The target is a bacterial adenylyltransferase.

Target sequence: MALAGPEAQELIPKIPDEDIKKAIFDSLPTLINSVIGDERNSILTLARMHFTVVTGKITSKNKAADWLLPKIPVQFKGLLQMAKCAYLGECDDNWVGKDEEITEFFHYLIQLIEQNNT

Starting binder: NLEELSEEEVKEAFKQIAEELEPLVEDGNPVDIKMAAKIVYNVAKRNPSLRNYIRSDSFEDFLRENEVSERMAEVFDKVKEKFDKEQ

The two are predicted to dock like this:
């Protein structure tokens, strides 16, 4: 018998990981089709989606970017840093002439997210 | 597994959902609002007590009484609309 234990609080459902993951995976096709012209937000959204799929936690876009930066190949770090910096209002971003690099980074992030589809 | 929830358990569940998802929608981006709505829909679809409550007249009182953020209120409204269309 537990009168004041975690059992009373834990009877209230937490958002199940499967419901969160399903929403993330269902959203990926839309993001793929909208990356050019919304690069800052799209990169940060994917970074946060990956954080959430791996950790089961919801966090802010800038914290997800910080978490991801040490984990990605060096050729992509500049794109993520620029997206984060601009999101925080600390710099202006410029995506002109970078379509191939951005597309490669998107593909890389989507693969990371899909590797956690279980 | 979650066959029935009391009204108090349902209110607490929605309060916890709003708190947990607030970081997801804090900047108001429509993509994030839509994502949060998908998450809430997935949870409530499998839980008749949650689905019935979000569709009920009592839900507006819940939103006001718990000072649910404008963005999370928008999320819940989208979910309610989806269930209403599925009637």
């Amino acid at each position: 018998m537990a009168l004041a234990g975690p059992e009373a609080q834990e009877l209230i459902p937490k958002i199940p990981d499967e419901d969160i993951k399903k929403a993330i995976f269902d959203s990926l096709p839309t993001l793929i089709n909208s990356v050019i012209g919304d690069e800052r937000n799209s990169i940060l959204t994917l970074a946060r989606m990956h954080f959430t799929v791996v950790t089961g936690k919801i966090t802010s876009k800038n914290k997800a970017a910080d978490w991801l930066l040490p984990k990605i190949p060096v050729q992509f770090k500049g794109l993520l840093q620029m997206a984060k910096c601009a999101y925080l209002g600390e710099c202006d971003d410029n995506w002109v002439g970078k379509d191939e690099e951005i597309t490669e980074f998107f593909h890389y992030l989507i693969q990371l997210i899909e590797q956690n589809n279980t | 597994n979650l066959e029935e929830l009391s009204e108090e358990e349902v209110k607490e569940a929605f309060k916890q959902i709003a708190e947990e998802l607030e970081p997801l929608v804090e900047d108001g981006n429509p993509v994030d609002i839509k994502m949060a709505a998908k998450i809430v829909y997935n949870v409530a679809k499998r839980n008749p007590s949650l689905r019935n409550y979000i569709r009920s007249d009592s839900f507006e009182d819940f939103l006001r009484e718990n000072e649910v953020s404008e963005r999370m209120a928008e999320v819940f409204d989208k979910v309610k609309e989806k269930f209403d269309k599925e009637q």

All structures and binding changes here are computed predictions, not measurements.

## Variant 1

Problem: Do L2D, N29G and R71K hurt or help predicted binding? Binder Asn29 hydrogen-bonds to target Asn41; Leu2 and Arg71 have no lasting contacts.

Solution: They hurt greatly, so the starting design remains the parent. No reliable binding arrangement emerges. Glycine may loosen the binder's loop, but the edits cannot be separated.

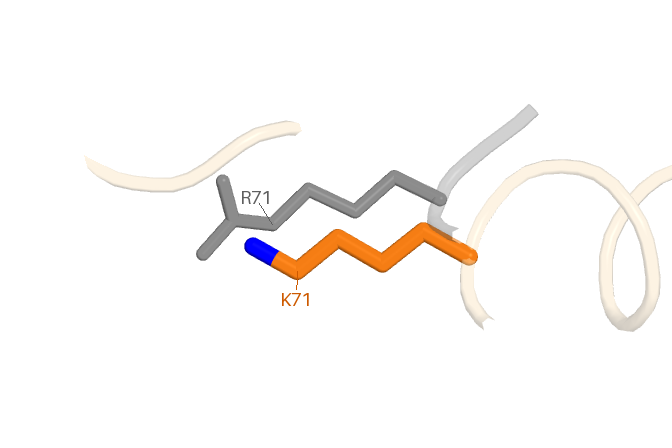
R71K overlaid on the parent's pose, old side chain gray and new orange, with no target residue (blue in later close-ups) near enough to draw. These views use one predicted model apiece and draw its polar contacts as dashes; the description keeps to bonds found in a majority of the models.

## Variant 2

Problem: What's the verdict on Q16M, I39M and N42F? Binder Gln16 touches target Ile12, Ile39 meets target Ile20 and Ala23, and Asn42 contacts target Lys22 and hydrogen-bonds to Asp19's backbone.

Solution: Neutral: predicted binding is about unchanged, and the parent stays. Both methionines keep the old contacts. Phe42 loses the hydrogen bond but reaches target Ala23, perhaps an even trade.

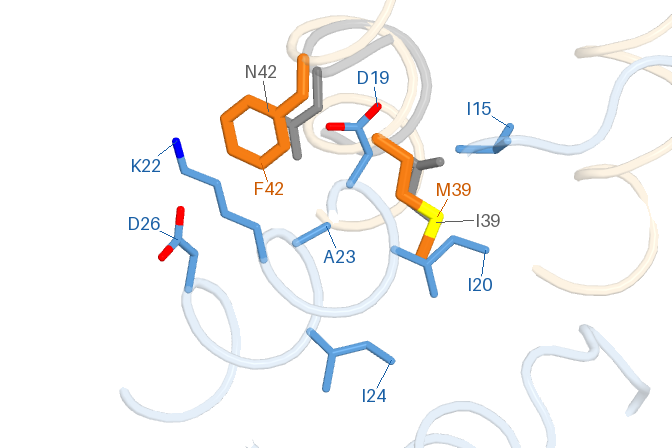
I39M and N42F near target Asp19, Ile20, Lys22 and Ala23.

## Variant 3

Problem: What is the net effect of E20Q, P23E and V31M? Binder Glu20 rests on target Ile15, Pro23 meets target Thr59 and bonds through its backbone to Arg48, and Val31 grazes target Leu31 and Thr45.

Solution: A net gain in predicted binding, making this the new parent. Gln20 hydrogen-bonds to the backbone of target Pro13 and Ile15, Glu23 to that of target Ser60, and Met31 settles against target Leu31. Glutamine's amide can donate hydrogen bonds where glutamate cannot, though any of the edits may contribute.

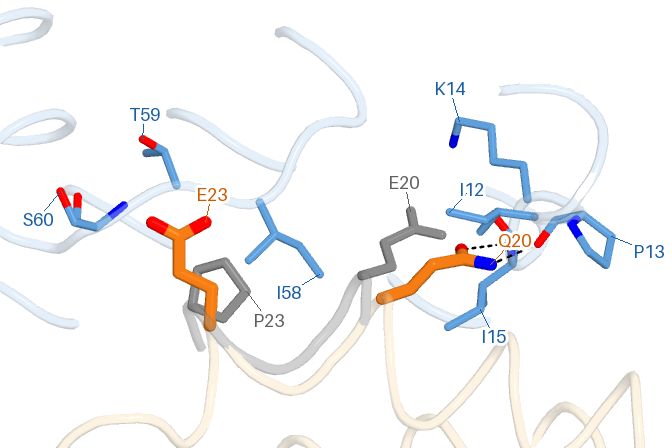
E20Q and P23E beside target Pro13, Ile15, Thr59 and Ser60.

## Variant 4

Problem: How does the E19K, N29S, D32E variant rank against the parent? Binder Glu19 is free of the target, Asn29 bonds to target Asn41, and Asp32 forms salt bridges with target Arg48 and Lys61.

Solution: Below it in predicted binding. Ser29 only brushes target Asn41. Glu32 keeps both bridges, but binder Asp27 loses its own to Lys61, so the longer acid may disturb this charged cluster.

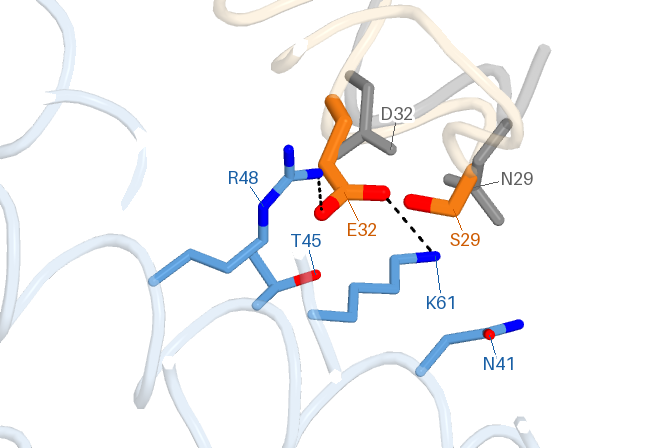
D32E and N29S among target Asn41, Thr45, Arg48 and Lys61.

## Variant 5

Problem: Do E19M, N42Y and R46F hurt or help? Binder Glu19 touches no target residue, while Asn42 hydrogen-bonds to target Asp19 and Arg46 pairs with its charge.

Solution: They hurt predicted binding. Tyr42 gains a hydrogen bond to target Asp26, but Met19 and Phe46 make no stable contact. Losing both polar links to Asp19 plausibly outweighs the gain.

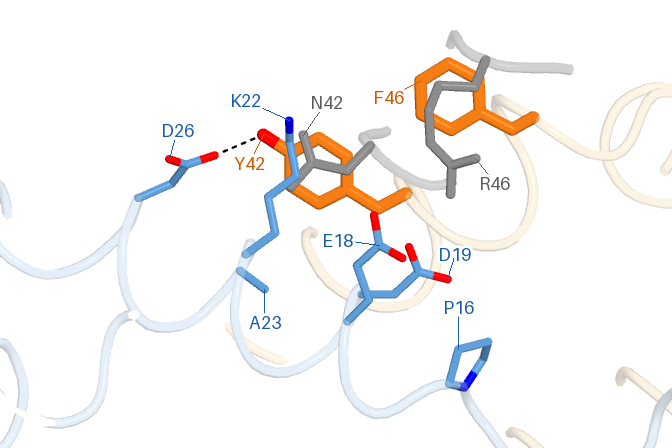
N42Y and R46F near target Asp19, Lys22 and Asp26.

## Variant 6

Problem: What's the verdict on Q16N, V43I and A44L? Binder Gln16 lies against target Ile12 and Pro13, Val43 meets target Asp19, and Ala44 has no target partner.

Solution: Unfavourable, with weaker predicted binding. The shorter Asn16 scarcely reaches the target. Ile43 adds target Ile15, while binder Ile17 shifts from Ile15 to Ile12. Leu44 makes no target contact, and the extra bulk may disturb the helices' packing.

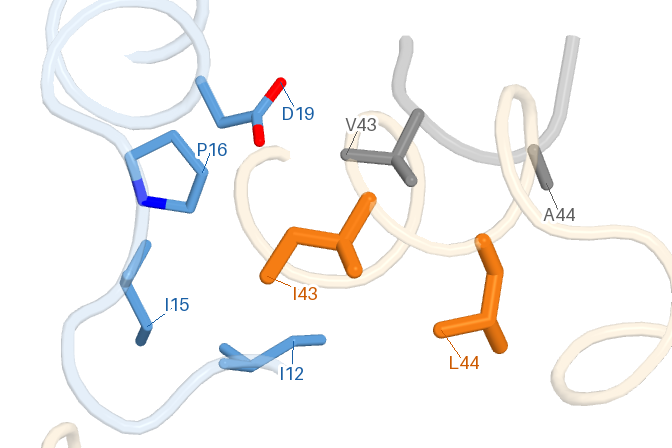
V43I and A44L near target Ile15 and Asp19.

## Variant 7

Problem: What is the net effect of M31G, N42M and R46A? Binder Met31 touches target Leu31; Asn42 and Arg46 both hold target Asp19.

Solution: A large net loss in predicted binding. Gly31 and Ala46 lose their contacts, and Met42 touches Asp19 without hydrogen-bonding. Giving up hydrophobic packing and polar anchors together probably explains it.

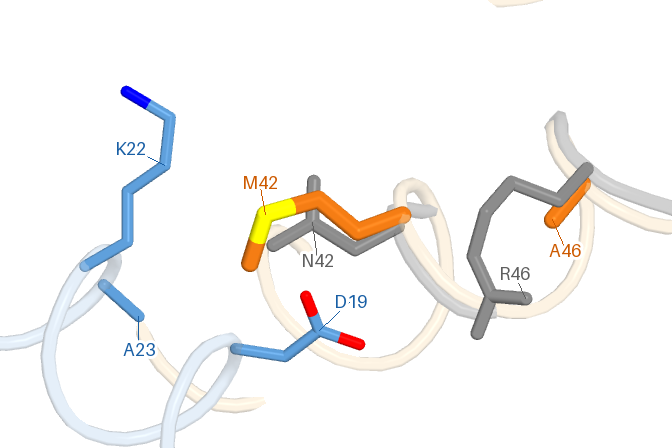
N42M and R46A near target Asp19, Lys22 and Ala23, with the old binder overlaid on the new pose.

## Variant 8

Problem: Where does the E26A, N29S, M35L variant rank? Binder Glu26 has no target partner, Asn29 bonds to target Asn41, and Met35 sits against target Ala23, Ile24 and Met49.

Solution: Above the parent in predicted binding, so it takes over. Leu35 keeps the same neighbours, Ser29 gives up the hydrogen bond, and Ala26 stays clear. Binder Glu23 trades its bond to target Ser60 for contact with Ile58. The less flexible leucine may suit this hydrophobic patch, but the contacts offer no clear explanation.

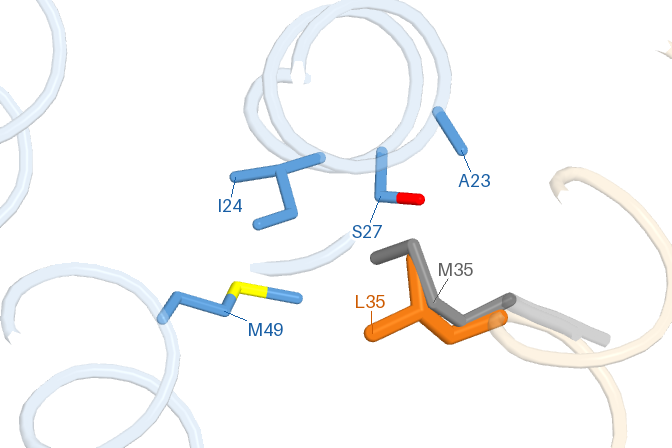
M35L against target Ala23, Ile24 and Met49.

## Variant 9

Problem: Do L24T, S29E and V43Y hurt or help? Binder Leu24 bonds through its backbone to target Arg48, Ser29 skims target Asn41, and Val43 touches target Asp19.

Solution: They hurt predicted binding. Thr24 keeps the bond and Glu29 meets Asn41. Tyr43 lies against target Lys14, Ile15 and Pro16, while binder Asn42 loses Asp19 and Leu21 loses Ile15. The large ring may displace its neighbours.

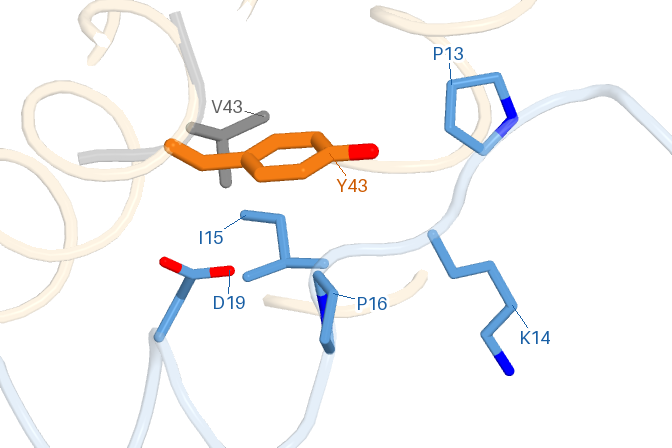
V43Y beside target Lys14, Ile15, Pro16 and Asp19.

## Variant 10

Problem: What's the verdict on L24F, K38R and V43I? Binder Leu24, Lys38 and Val43 contact target Arg48, Ala23 and Asp19, respectively.

Solution: Strongly unfavourable for predicted binding. All three new side chains touch more of the target. Yet as Phe24 presses on target Arg48 and Ile58, binder Glu23 loses its hold on both, which suggests crowding.

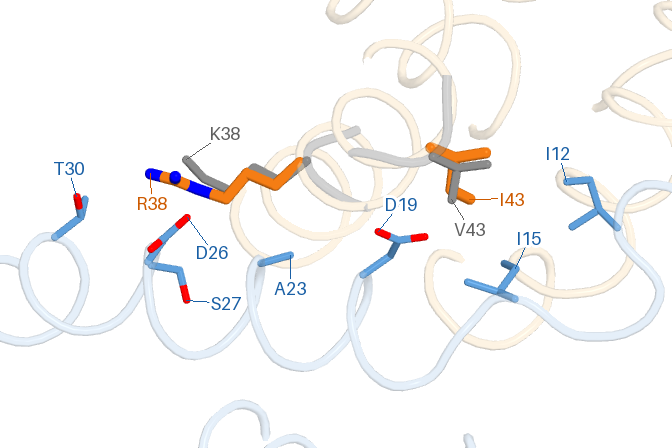
K38R and V43I near target Ile15, Asp19, Ala23 and Asp26.

## Variant 11

Problem: What is the net effect of A13K, D27T and L35F? Binder Ala13 has no target partner, Asp27 salt-bridges target Lys61 and hydrogen-bonds to Tyr87, and Leu35 covers target Ala23, Ile24 and Met49.

Solution: A large predicted loss. Thr27 still touches Tyr87 but forms neither polar link, a likely cost. Phe35 finds no new neighbours and may be too bulky, while Lys13 hardly meets the target.

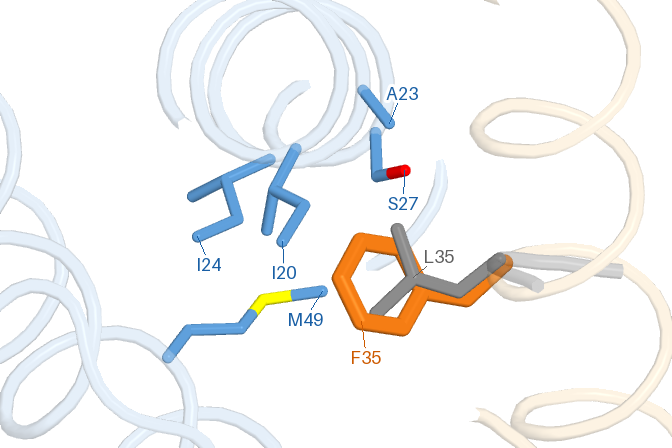
L35F against target Ala23, Ile24 and Met49.

## Variant 12

Problem: How does the E12K, Q20F, E23D variant rank? Binder Glu12 touches target Ile12, Gln20 bonds to the backbone of target Pro13 and Ile15, and Glu23 lies along target Ile58, Thr59 and Ser60.

Solution: Below the parent in predicted binding. Lys12 loses contact. Phe20 meets target isoleucines but cannot replace the hydrogen bonds, and Asp23, apparently too short, keeps only its backbone bond to target Arg48.

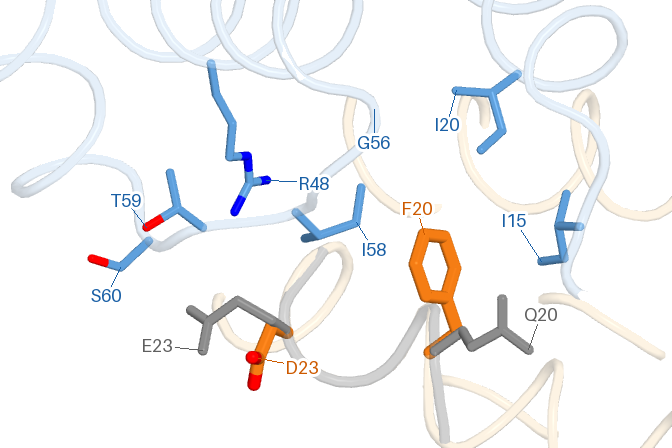
Q20F and E23D near target Ile15, Ile20, Arg48 and Ile58.

## Variant 13

Problem: Do E9Q, L24F and V43K hurt or help? Binder Glu9 grazes target Leu11, Leu24 bonds to target Arg48, and Val43 rests on target Asp19.

Solution: They hurt predicted binding greatly. Gln9 changes little, Lys43 barely engages, and binder Asn42 loses its hydrogen bond. Phe24 again meets target Arg48 and Ile58 as Glu23 loses them, strengthening the suspicion of crowding.

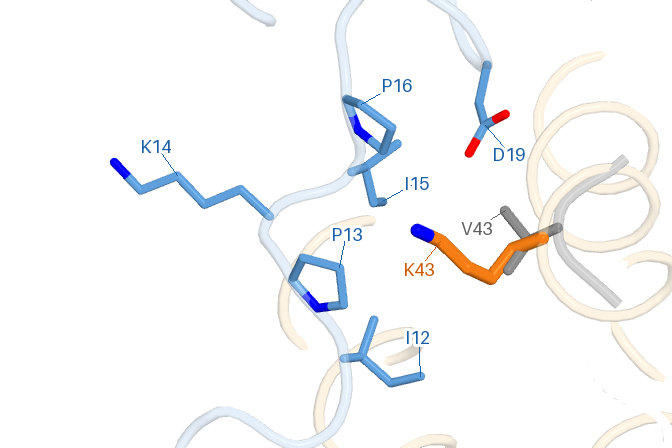
V43K near target Pro13, Lys14, Pro16 and Asp19.

## Variant 14

Problem: What's the verdict on E12L, Q20W and E23W? Binder Glu12 meets target Ile12, Gln20 bonds to the target's backbone, and Glu23 contacts target Arg48 and Ile58 through Ser60.

Solution: Unfavourable, with much weaker predicted binding. Leu12 loses contact, Trp20 touches the target loop without the hydrogen bonds, and Trp23 merely brushes Arg48. These sites seem poorly suited to large rings.

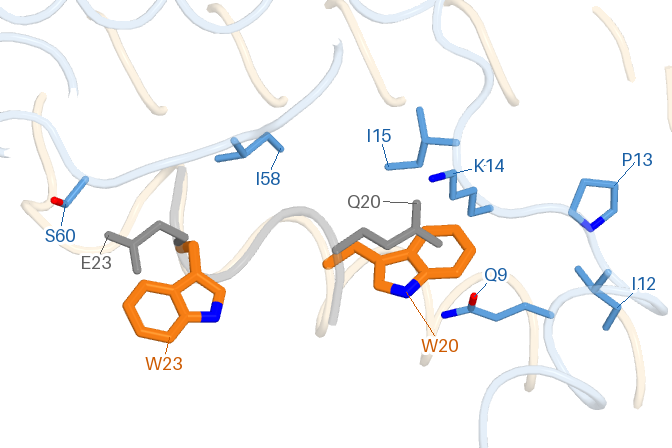
Q20W and E23W near target Pro13, Ile15, Ile58 and Ser60.

## Variant 15

Problem: What is the net effect of E23I, S29E and K78M? Binder Glu23 contacts target Arg48 and Ile58 through Ser60, Ser29 skims target Asn41, and Lys78 has no target partner.

Solution: Essentially none on predicted binding, so the parent stays. Ile23 reproduces glutamate's contacts, suggesting that fit matters more than charge here. Glu29 meets Asn41, and Met78 stays clear.

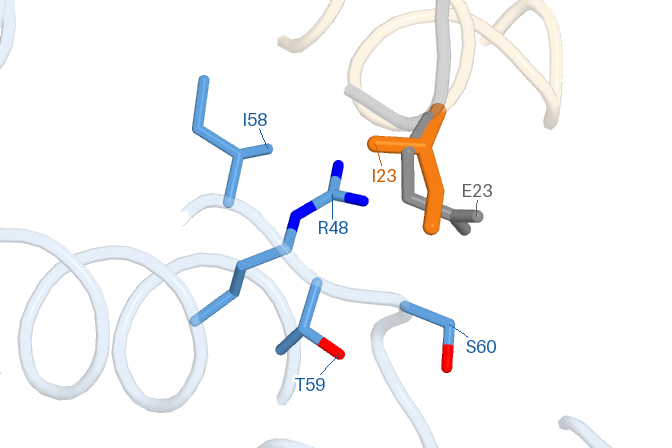
E23I beside target Arg48, Ile58, Thr59 and Ser60.

## Variant 16

Problem: Where does the S29P, L35G, I39P variant rank? Binder Ser29 skims target Asn41, while Leu35 and Ile39 together cover target Ile15, Ile20, Ala23, Ile24 and Met49.

Solution: Far below the parent in predicted binding. The binder shifts, Pro29 and Gly35 hardly touch the target, and Pro39 loses Ile20. Glycine and proline probably both strip away hydrophobic packing and destabilize the second helix.

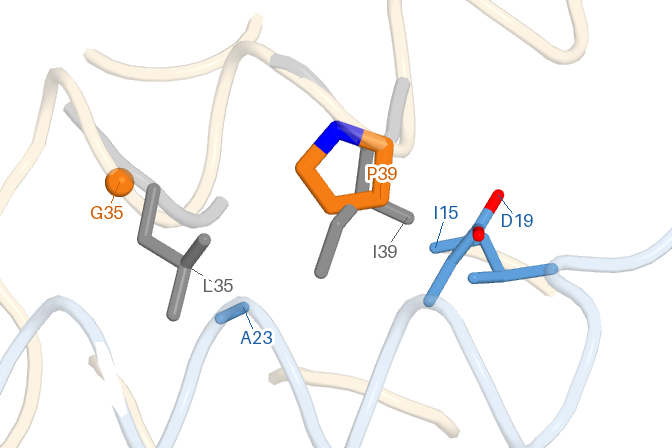
I39P and L35G near target Ile15, Asp19 and Ala23, with the old binder overlaid on the new pose.

## What the target wants

Variant 8 is the best design overall, carrying E20Q, P23E, V31M, E26A, N29S and M35L: NLEELSEEEVKEAFKQIAEQLEELVADGSPMDIKLAAKIVYNVAKRNPSLRNYIRSDSFEDFLRENEVSERMAEVFDKVKEKFDKEQ

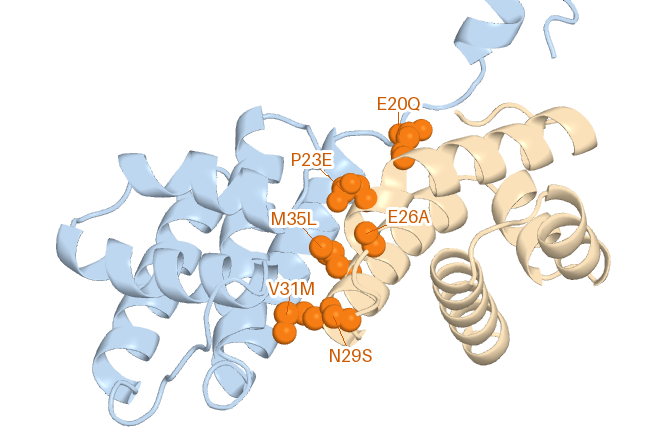
The final complex, target pale blue and binder pale orange, with side chains that differ from the start as orange spheres.

Because edits come in groups, each position's preference is an inference. The predictions favor medium-sized hydrophobic side chains at binder positions 31, 35 and 39, covering target Leu31 and the patch around Ile20, Ala23, Ile24 and Met49. Around these, they favor binder Gln20 bonding to the target's loop backbone, Asp27 and Asp32 facing target Lys61 and Arg48, and Asn42 and Arg46 holding target Asp19. Binder position 23 accepts glutamate or isoleucine, and position 29 need not hydrogen-bond.

They disfavor aromatic rings at binder positions 20, 23, 24 and 35, anything larger than valine at 43, loss of the charges at 27 and 46, and glycine or proline in the contacting stretch of the second helix.